Designing a minibinder against a DUF3244 domain protein

The target is a DUF3244 domain-containing protein from Bacteroidaceae.

Target sequence: MKPFLLGCLFALVCINAFGEEVNIELQKKEKEAGTRSLSFAPTATHDGNALYIYYEDYLLTNLQVTVKDLSGNTVYSNVIIVSYNQPYAFALNNVESGEYMLELSYENKSLYGYFYIIKH

Starting binder, 85 residues: MNLRELKKLKRKIQKFFRTINLGLTLIIVYFIFSGELPDEIIILMVLGHILLTIIKIIIISKIDKEIEKAIAEQEESQQKQKKKQ

Predicted structure:
Amino acid sequence: MKPFLLGCLFALVCINAFGEEVNIELQKKEKEAGTRSLSFAPTATHDGNALYIYYEDYLLTNLQVTVKDLSGNTVYSNVIIVSYNQPYAFALNNVESGEYMLELSYENKSLYGYFYIIKH
Amino acid sequence: MNLRELKKLKRKIQKFFRTINLGLTLIIVYFIFSGELPDEIIILMVLGHILLTIIKIIIISKIDKEIEKAIAEQEESQQKQKKKQ
Repeated sequence: MKPFLLGCLFALVCINAFGEEVNIELQKKEKEAGTRSLSFAPTATHDGNALYIYYEDYLLTNLQVTVKDLSGNTVYSNVIIVSYNQPYAFALNNVESGEYMLELSYENKSLYGYFYIIKH
Repeated sequence: MNLRELKKLKRKIQKFFRTINLGLTLIIVYFIFSGELPDEIIILMVLGHILLTIIKIIIISKIDKEIEKAIAEQEESQQKQKKKQ
């Protein structure tokens, strides 16, 4: 009885964790000489299927979004517009489970972060 | 609703159910090992937990369909904003 009930509870915990959004921790690549900015940096999350790019200020145009595998191959690339009310979302449909690097480039700044994708 | 509002709603609902799930899981585990409750009551608690999980899945599934719709409409929004530049 106890092992069966504990197994059910473990399964329920796993089911409840499915699809929850995970933050991608972004770091600055290298500091470039330039204008000090009042604006927020974009942030990113993923839910195991799609990546979401958020911006807490009015508008960020010409945001370059790149996702690379650890071998350096680009699996996604786009130039997007993101705003407070219009976060950008995209799926990584044709990738295997593994670790990837997200790179964001805007206004002479670059951010990068690593995240792990688990595919069915 | 726009994509940000949908994602906020989804996060709020997930946090709510995560709290309930953790609380219920800990309570049920306690009573499984303590022996203070009959097995029939513990089984009812697990069934209630399963029911709450099903309710969460239905609610999240409806929100995910709206998010999917918002993502599909995203290309038009990007093109309009690029034209205004």

Every structure and change in binding described here is a computer prediction, not a measurement.

1. Gln78, in the binder's second helix, hydrogen-bonds to the backbone of target Ile81 and rests against Ile81 and Tyr88. Relative to the reference (the best design so far, here the starting binder), would Gln78 to Glu be expected to raise or lower binding? Lower it, most likely. Glu hydrogen-bonds to target Tyr88 but leaves Ile81, and binder Gln81 and Lys82 lose their contacts too. Without glutamine's hydrogen-bond donor, this end of the helix may be less well anchored.

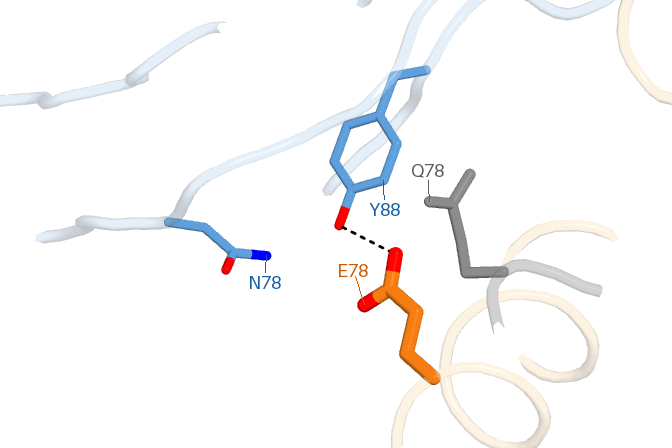
Binder Gln78 to Glu near target Asn78 and Tyr88, with the old side chain gray, the new one orange and target residues blue. Each close-up shows one of several predicted models, with close polar atoms joined by dashes; the description keeps to bonds found in a majority of the models.

2. Binder Ile50 sits against Leu12 in the target's helix, while binder Ile67 only grazes target Tyr52. Would you regret ordering Ile50 to Leu with Ile67 to Asp? Probably; predicted binding gets worse. Both new residues keep the same partners, but binder Asn21 and Thr53 lose some packing against the target's helix. Either the altered shape or the added charge could be responsible.

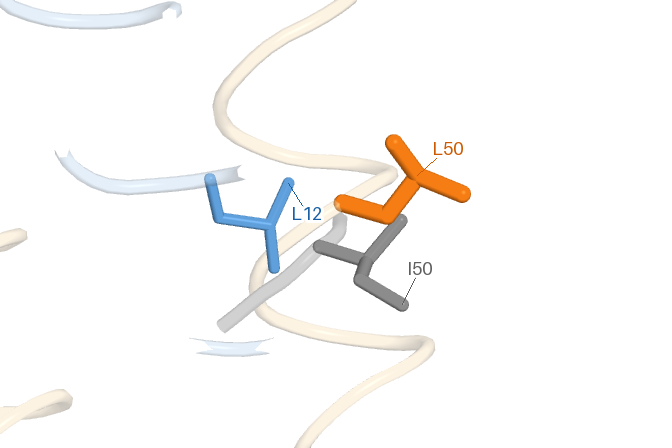
Binder Ile50 to Leu, beside target Leu12.

3. Return to binder Gln78, with its backbone bond to target Ile81 and its contact with Tyr88. Would Gln78 to Ile hurt the binder's grip? Yes, it is predicted to weaken it. Ile touches only target Tyr88, and binder Gln81 and Lys82 again let go. Neither an acidic nor a hydrophobic replacement keeps the backbone bond, which suggests that the amide matters here.

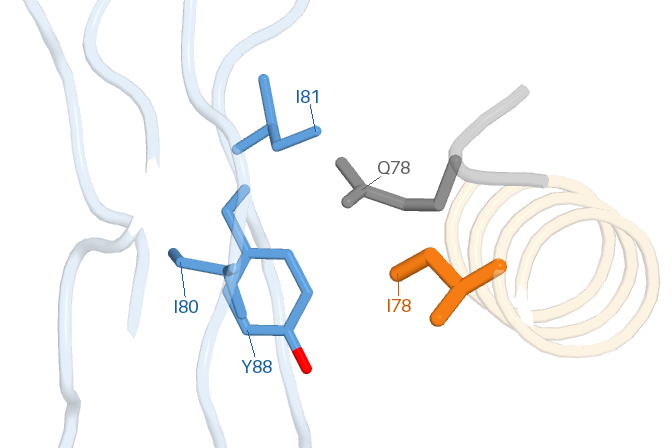
Binder Gln78 to Ile, with target Ile80, Ile81 and Tyr88.

4. Lys56, in the binder's second helix, hydrogen-bonds to both the backbone and the side chain of target Asn16. Does Lys56 to Gly weaken or strengthen the grip? It weakens it greatly in the prediction. Gly makes no lasting contact, and binder Thr53 also loses its bond to Asn16. The likely cost is the loss of polar contacts near the end of the target's helix, perhaps compounded by glycine's tendency to loosen the binder's own helix.

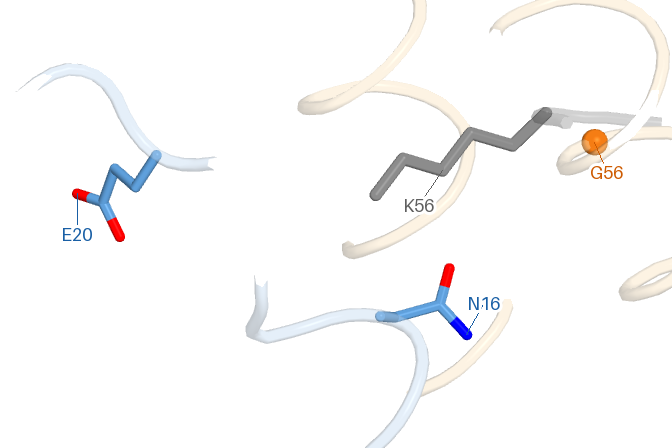
Binder Lys56 to Gly, with target Asn16 and Glu20.

5. In the binder's first helix, Lys10 lightly brushes target Gly19 and Asp47, and Arg18 forms a salt bridge with target Glu20. Is the binder improved by Lys10 to Phe with Arg18 to Met? It appears not; computed binding worsens. Phe merely skims Gly19, and Met trades the salt bridge for contact with target Asn16 and Ala17. Removing two positive charges beside an acidic patch is a plausible cause, though their shares cannot be separated.

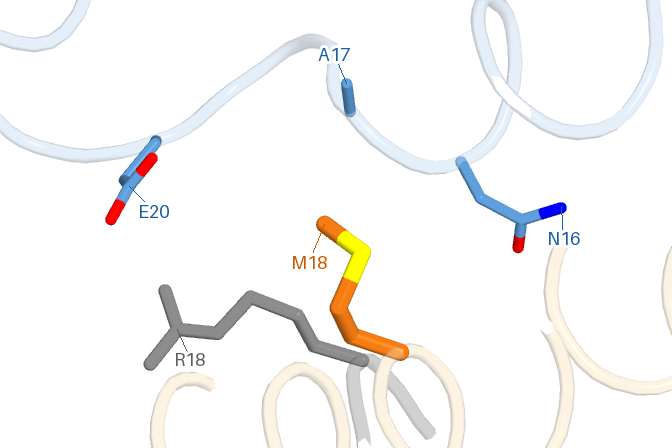
Binder Arg18 to Met, with target Asn16, Ala17 and Glu20.

6. Binder Arg11 pairs with target Glu21 and hydrogen-bonds to Tyr54. Binder Gln14 lies against target Glu20, and binder His49 against target Leu12. True or false: Arg11 to His, Gln14 to Arg and His49 to Ile together strengthen binding. False; predicted binding is far weaker. The mutant cannot be placed reliably on the target, so its contacts are unknown. Histidine is shorter than arginine and mostly uncharged, making position 11 one suspect among three.

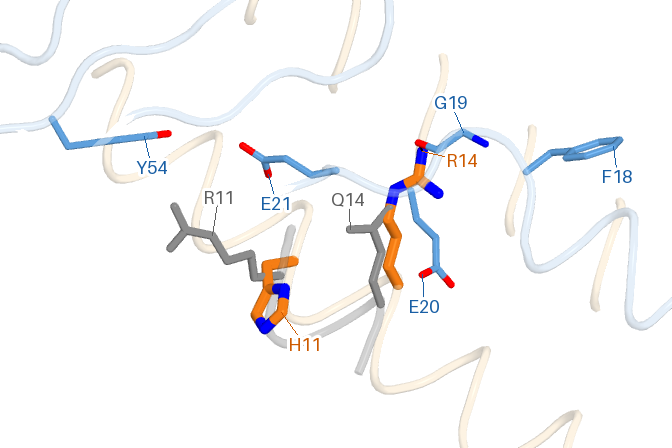
Binder Gln14 to Arg and Arg11 to His, with target Phe18, Gly19, Glu20, Glu21 and Tyr54.

7. Ile71, in the binder's second helix, leans on Ala89 in a target strand. Would Ile71 to Tyr be expected to raise or lower binding relative to the reference? Lower it, most likely. The ring keeps Ala89 and also reaches target Tyr52, while binder Gln74 and Glu75 gain hydrogen bonds. These contacts do not explain the decline, and they show that touching more of the target need not help.

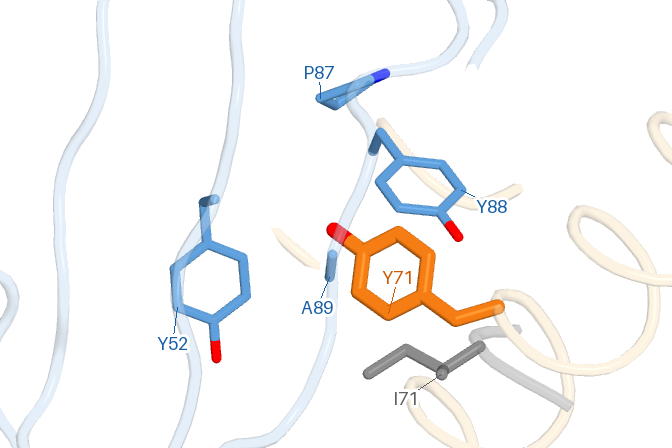
Binder Ile71 to Tyr, with target Tyr52, Pro87, Tyr88 and Ala89.

8. Binder Val46 has only glancing contact with target Leu5 and Cys8. Binder Gln74 lies along target Tyr88 and hydrogen-bonds to the backbone of Ala89. Is Val46 to Ile with Gln74 to Glu an order you would regret? Probably; predicted binding drops sharply, and no dependable bound arrangement emerges. Glu cannot donate a hydrogen bond as Gln does, which could matter beside an exposed backbone, but the bulkier Ile46 may also contribute.

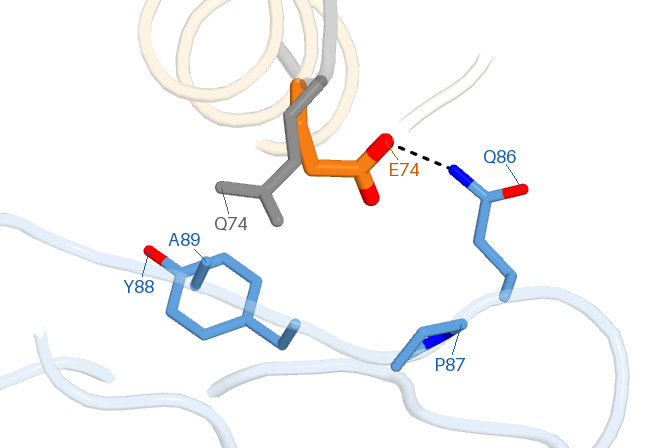
Binder Gln74 to Glu, with target Gln86, Pro87, Tyr88 and Ala89.

9. Binder Arg18 bridges to target Glu20, binder Asn21 hydrogen-bonds to target Asn16, and binder Ser77 just reaches target Gln86. Would Arg18 to Leu, Asn21 to Phe and Ser77 to Asp hurt the grip? Yes, the modelled grip is much weaker, and the binder's position becomes uncertain. Two polar contacts are handed to hydrophobic side chains that cannot reproduce them, a likely penalty, although no single replacement can be blamed.

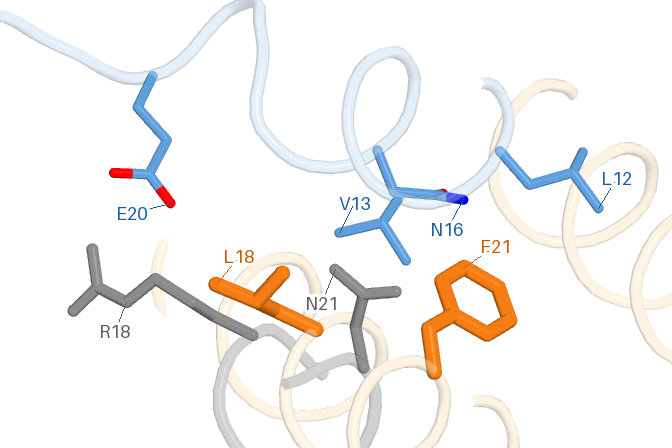
Binder Asn21 to Phe and Arg18 to Leu, with target Leu12, Val13, Asn16 and Glu20.

10. Lys7, in the binder's first helix, forms a salt bridge with target Glu21 and rests on Tyr52. Does Lys7 to Leu weaken or strengthen the grip? It strengthens it, by prediction. Leu gives up the salt bridge but nestles against both target Tyr52 and Tyr54. These strand rings probably suit a hydrophobic partner better, and Glu21 still has binder Arg11 to pair with. This mutant becomes the reference.

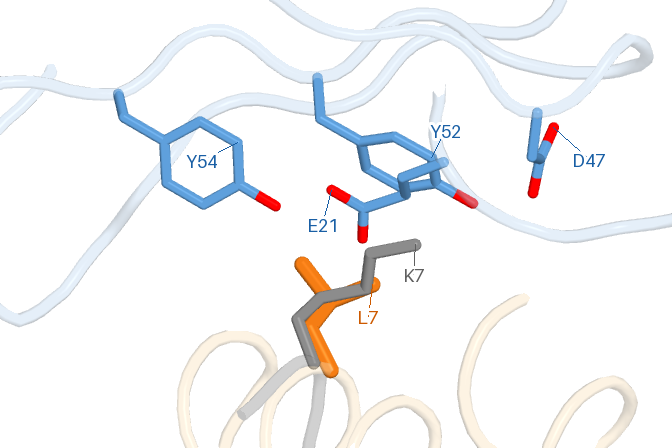
Binder Lys7 to Leu, with target Glu21, Asp47, Tyr52 and Tyr54.

11. In the new reference, binder Arg11 engages target Glu21 and Tyr54, and binder Ile50 meets target Leu12. Binder Gln74 touches target Tyr88 and bonds to the backbone of Pro87 and Ala89. Is the binder improved by Arg11 to Glu, Ile50 to Glu and Gln74 to Lys? It appears not; predicted binding is far worse, with no trustworthy placement. Each replacement could hurt: one sets acid against acid, one puts charge on a hydrophobic surface, and one removes an amide from beside the target's backbone.

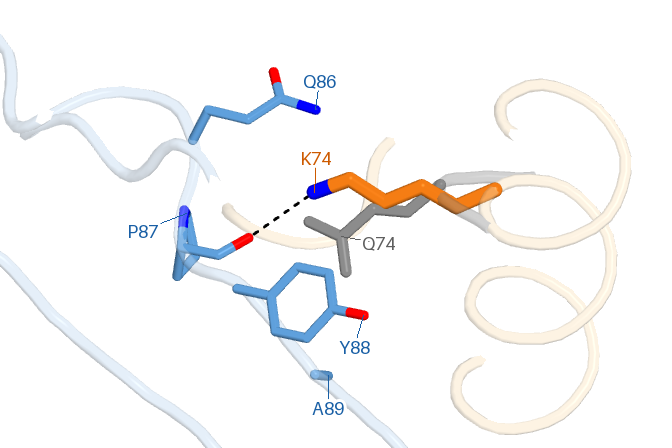
Binder Gln74 to Lys, with target Gln86, Pro87, Tyr88 and Ala89.

12. Binder Leu3 touches target Pro87, binder Asn21 now simply rests against target Asn16, and binder Asp64 has no consistent partner. True or false: Leu3 to Met, Asn21 to Ser and Asp64 to Asn strengthen binding. True, predicted binding improves. Met spans target Pro87 and Ala89, Ser hydrogen-bonds to Asn16, and Asn64 stays clear of the target. Binder Asn2, Arg4 and Leu7 gain contacts along the target loop holding Asn85 and Pro87, though binder Lys56 loses its backbone bond to Asn16. A closer fit at the start of the first helix may help, but the credit belongs to the set. All three are carried into the reference.

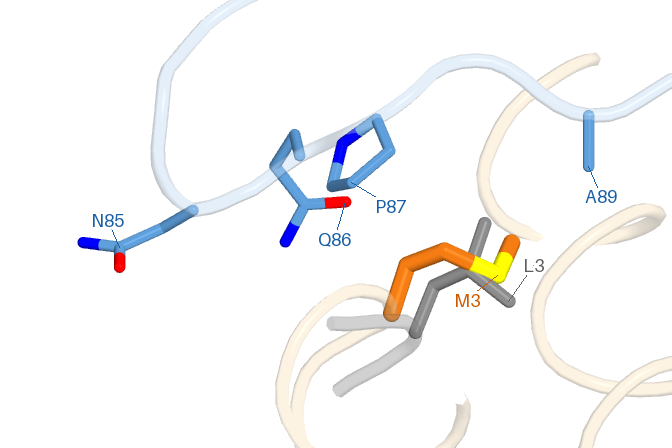
Binder Leu3 to Met, with target Asn85, Gln86, Pro87 and Ala89.

13. Binder Leu22 contacts target Val13, and binder Gln81 contacts target Ile81. Binder Lys82 hydrogen-bonds to target Asn78 and the backbone of Val79. Would Leu22 to Ile, Gln81 to Thr and Lys82 to Trp be expected to raise or lower binding? Neither; they would likely leave it about unchanged. Ile draws back from Val13, Thr keeps Ile81, and Trp swaps the hydrogen bonds for packing against Val79 and Ile81. Gains and losses may cancel, or these positions may be tolerant. The reference stays.

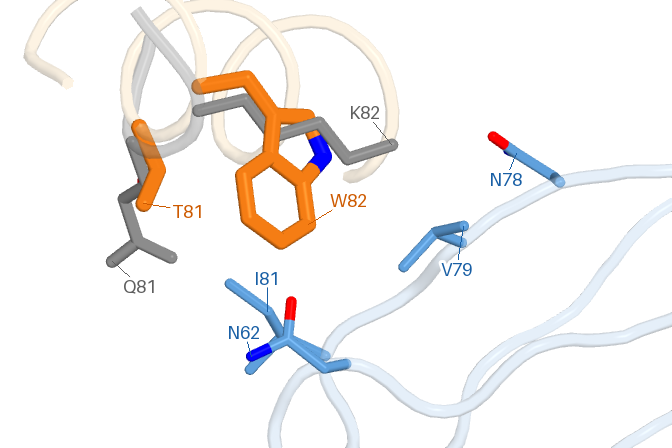
Binder Lys82 to Trp and Gln81 to Thr, with target Asn62, Asn78, Val79 and Ile81.

14. Binder Ser21 hydrogen-bonds to target Asn16, while binder Glu75 makes faint contact with target Tyr88. Would you regret ordering Ser21 to Ile with Glu75 to Phe? Probably; computed binding gets worse. Ile touches Asn16 without bonding to it, and Phe gets no better hold on Tyr88. Binder Lys56 regains bonds to Asn16, but binder Asn2, Leu7 and Arg18 each lose a contact. A bulkier residue at 21 may unsettle the first helix, although Phe75 cannot be ruled out.

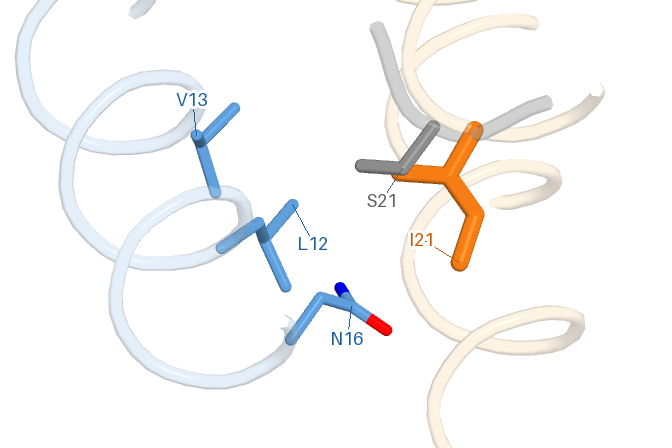
Binder Ser21 to Ile, with target Leu12, Val13 and Asn16.

15. Binder Lys10 now forms a salt bridge with target Asp47, while binder Ile20 makes no regular contact. Would Lys10 to Arg with Ile20 to Leu hurt the grip? No, it is predicted to improve it. Arg bridges both target Glu21 and Asp47 and hydrogen-bonds to Tyr52, while Leu20 remains off the interface. Arginine's broad charged tip can serve several partners, so it is the likelier contributor, though it is not tested alone. Both replacements enter the reference.

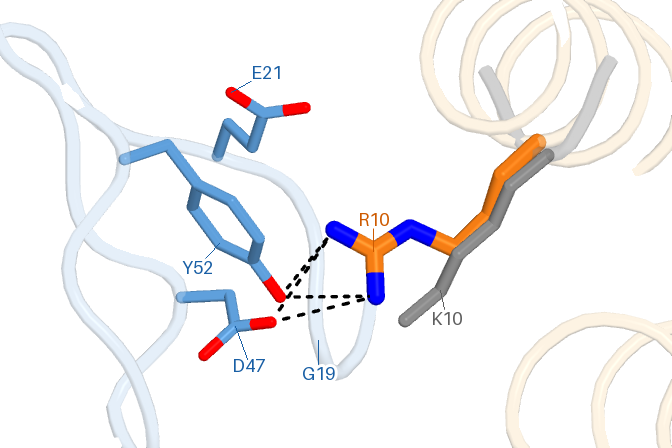
Binder Lys10 to Arg, with target Gly19, Glu21, Asp47 and Tyr52.

16. Binder Met3 covers target Pro87 and Ala89. Binder Arg4 pairs with target Glu56, bonds to the Tyr84 backbone and lies against Tyr84, Asn85 and Pro87. Binder Gln81 now hardly reaches target Ile81. Do Met3 to Ile, Arg4 to Ala and Gln81 to Leu weaken or strengthen the grip? Neither; the modelled grip is essentially unchanged. Ile3 and Ala4 touch only Pro87, while Leu81 settles against Ile81. The many contacts of Arg4 may be worth less than they appear, or Leu81 may compensate. The reference stays.

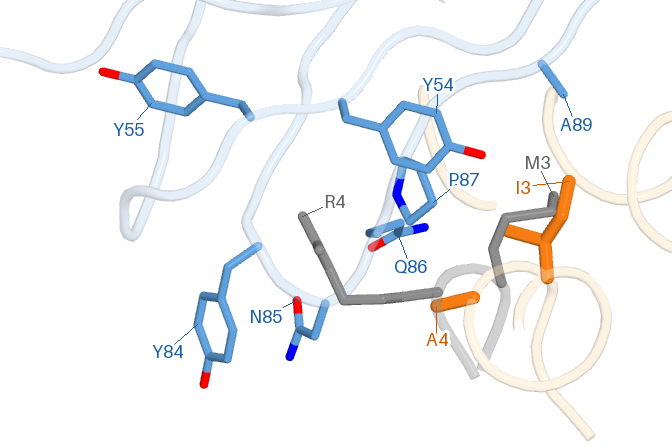
Binder Arg4 to Ala and Met3 to Ile, with target Tyr54, Tyr84, Asn85, Pro87 and Ala89.

17. Binder Arg11 holds target Glu21 and Tyr54, binder Ser21 bonds to target Asn16, and binder Gln74 bonds to the backbone of target Pro87 and Ala89. Is the binder improved by Arg11 to Tyr, Ser21 to Lys and Gln74 to Tyr? It appears not; predicted binding worsens greatly. Tyr11 finds no stable partner, and Tyr74 keeps only its contact with target Tyr88. Lys21 bonds to target Asn16 and the Leu12 backbone, so the lost polar contacts at 11 and 74 are the likelier causes.

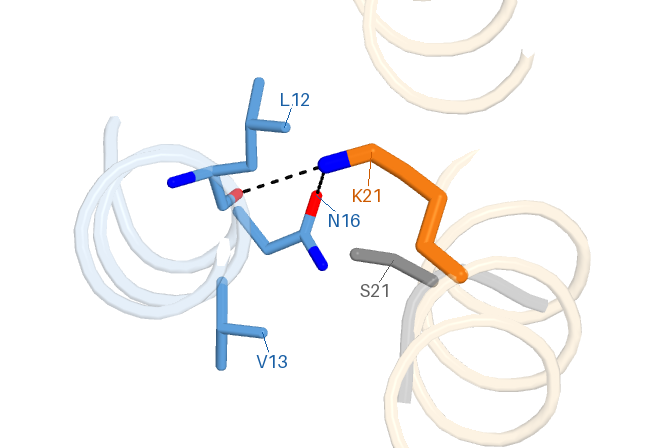
Binder Ser21 to Lys, with target Leu12, Val13 and Asn16.

The best design overall is mutant 15, which carries Leu3 to Met, Lys7 to Leu, Lys10 to Arg, Ile20 to Leu, Asn21 to Ser and Asp64 to Asn. It is predicted to bind far better than the starting binder, with a confidently modelled interface.

Final binder: MNMRELLKLRRKIQKFFRTLSLGLTLIIVYFIFSGELPDEIIILMVLGHILLTIIKIIIISKINKEIEKAIAEQEESQQKQKKKQ

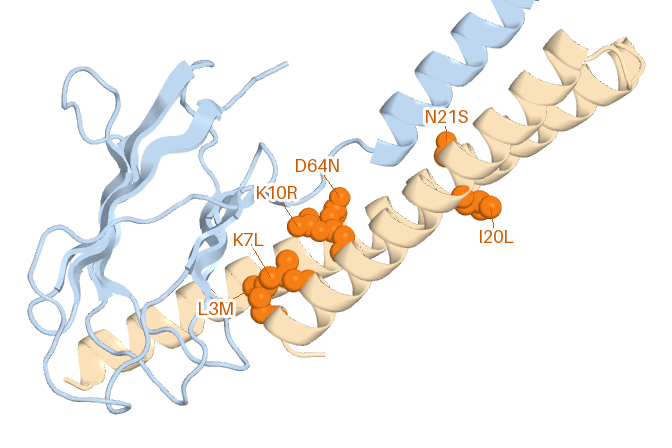
The final complex, with the target pale blue, the binder pale orange and side chains that differ from the start as orange spheres.

For the target's strands and nearby loops, the predictions favor hydrophobic side chains at binder positions 3 and 7, against Pro87, Tyr52 and Tyr54. Leu7 is the only gain traced to a single replacement. They also favor arginines at binder positions 10, 11 and 18, facing the target's acidic Glu20, Glu21 and Asp47, and glutamines at 74 and 78 to bond with the target's backbone.

Along the target's helix, the favored design lays mostly hydrophobic binder residues, including Leu22, Ile28, Ile32, Phe33, Ile50 and Ile57, against the stretch from Leu5 to Ile15, though few are tested. Near target Asn16 it uses a small polar residue at binder position 21, along with Thr53 and Lys56.

The predictions argue against glycine at binder position 56, tyrosine at 71, and glutamate or isoleucine at 78. Every mutant that replaces Arg11 or Gln74 fares far worse, and both that replace Arg18 fall behind, though always alongside other changes. Binder positions 4, 81 and 82 look more forgiving, at least in the combinations tried.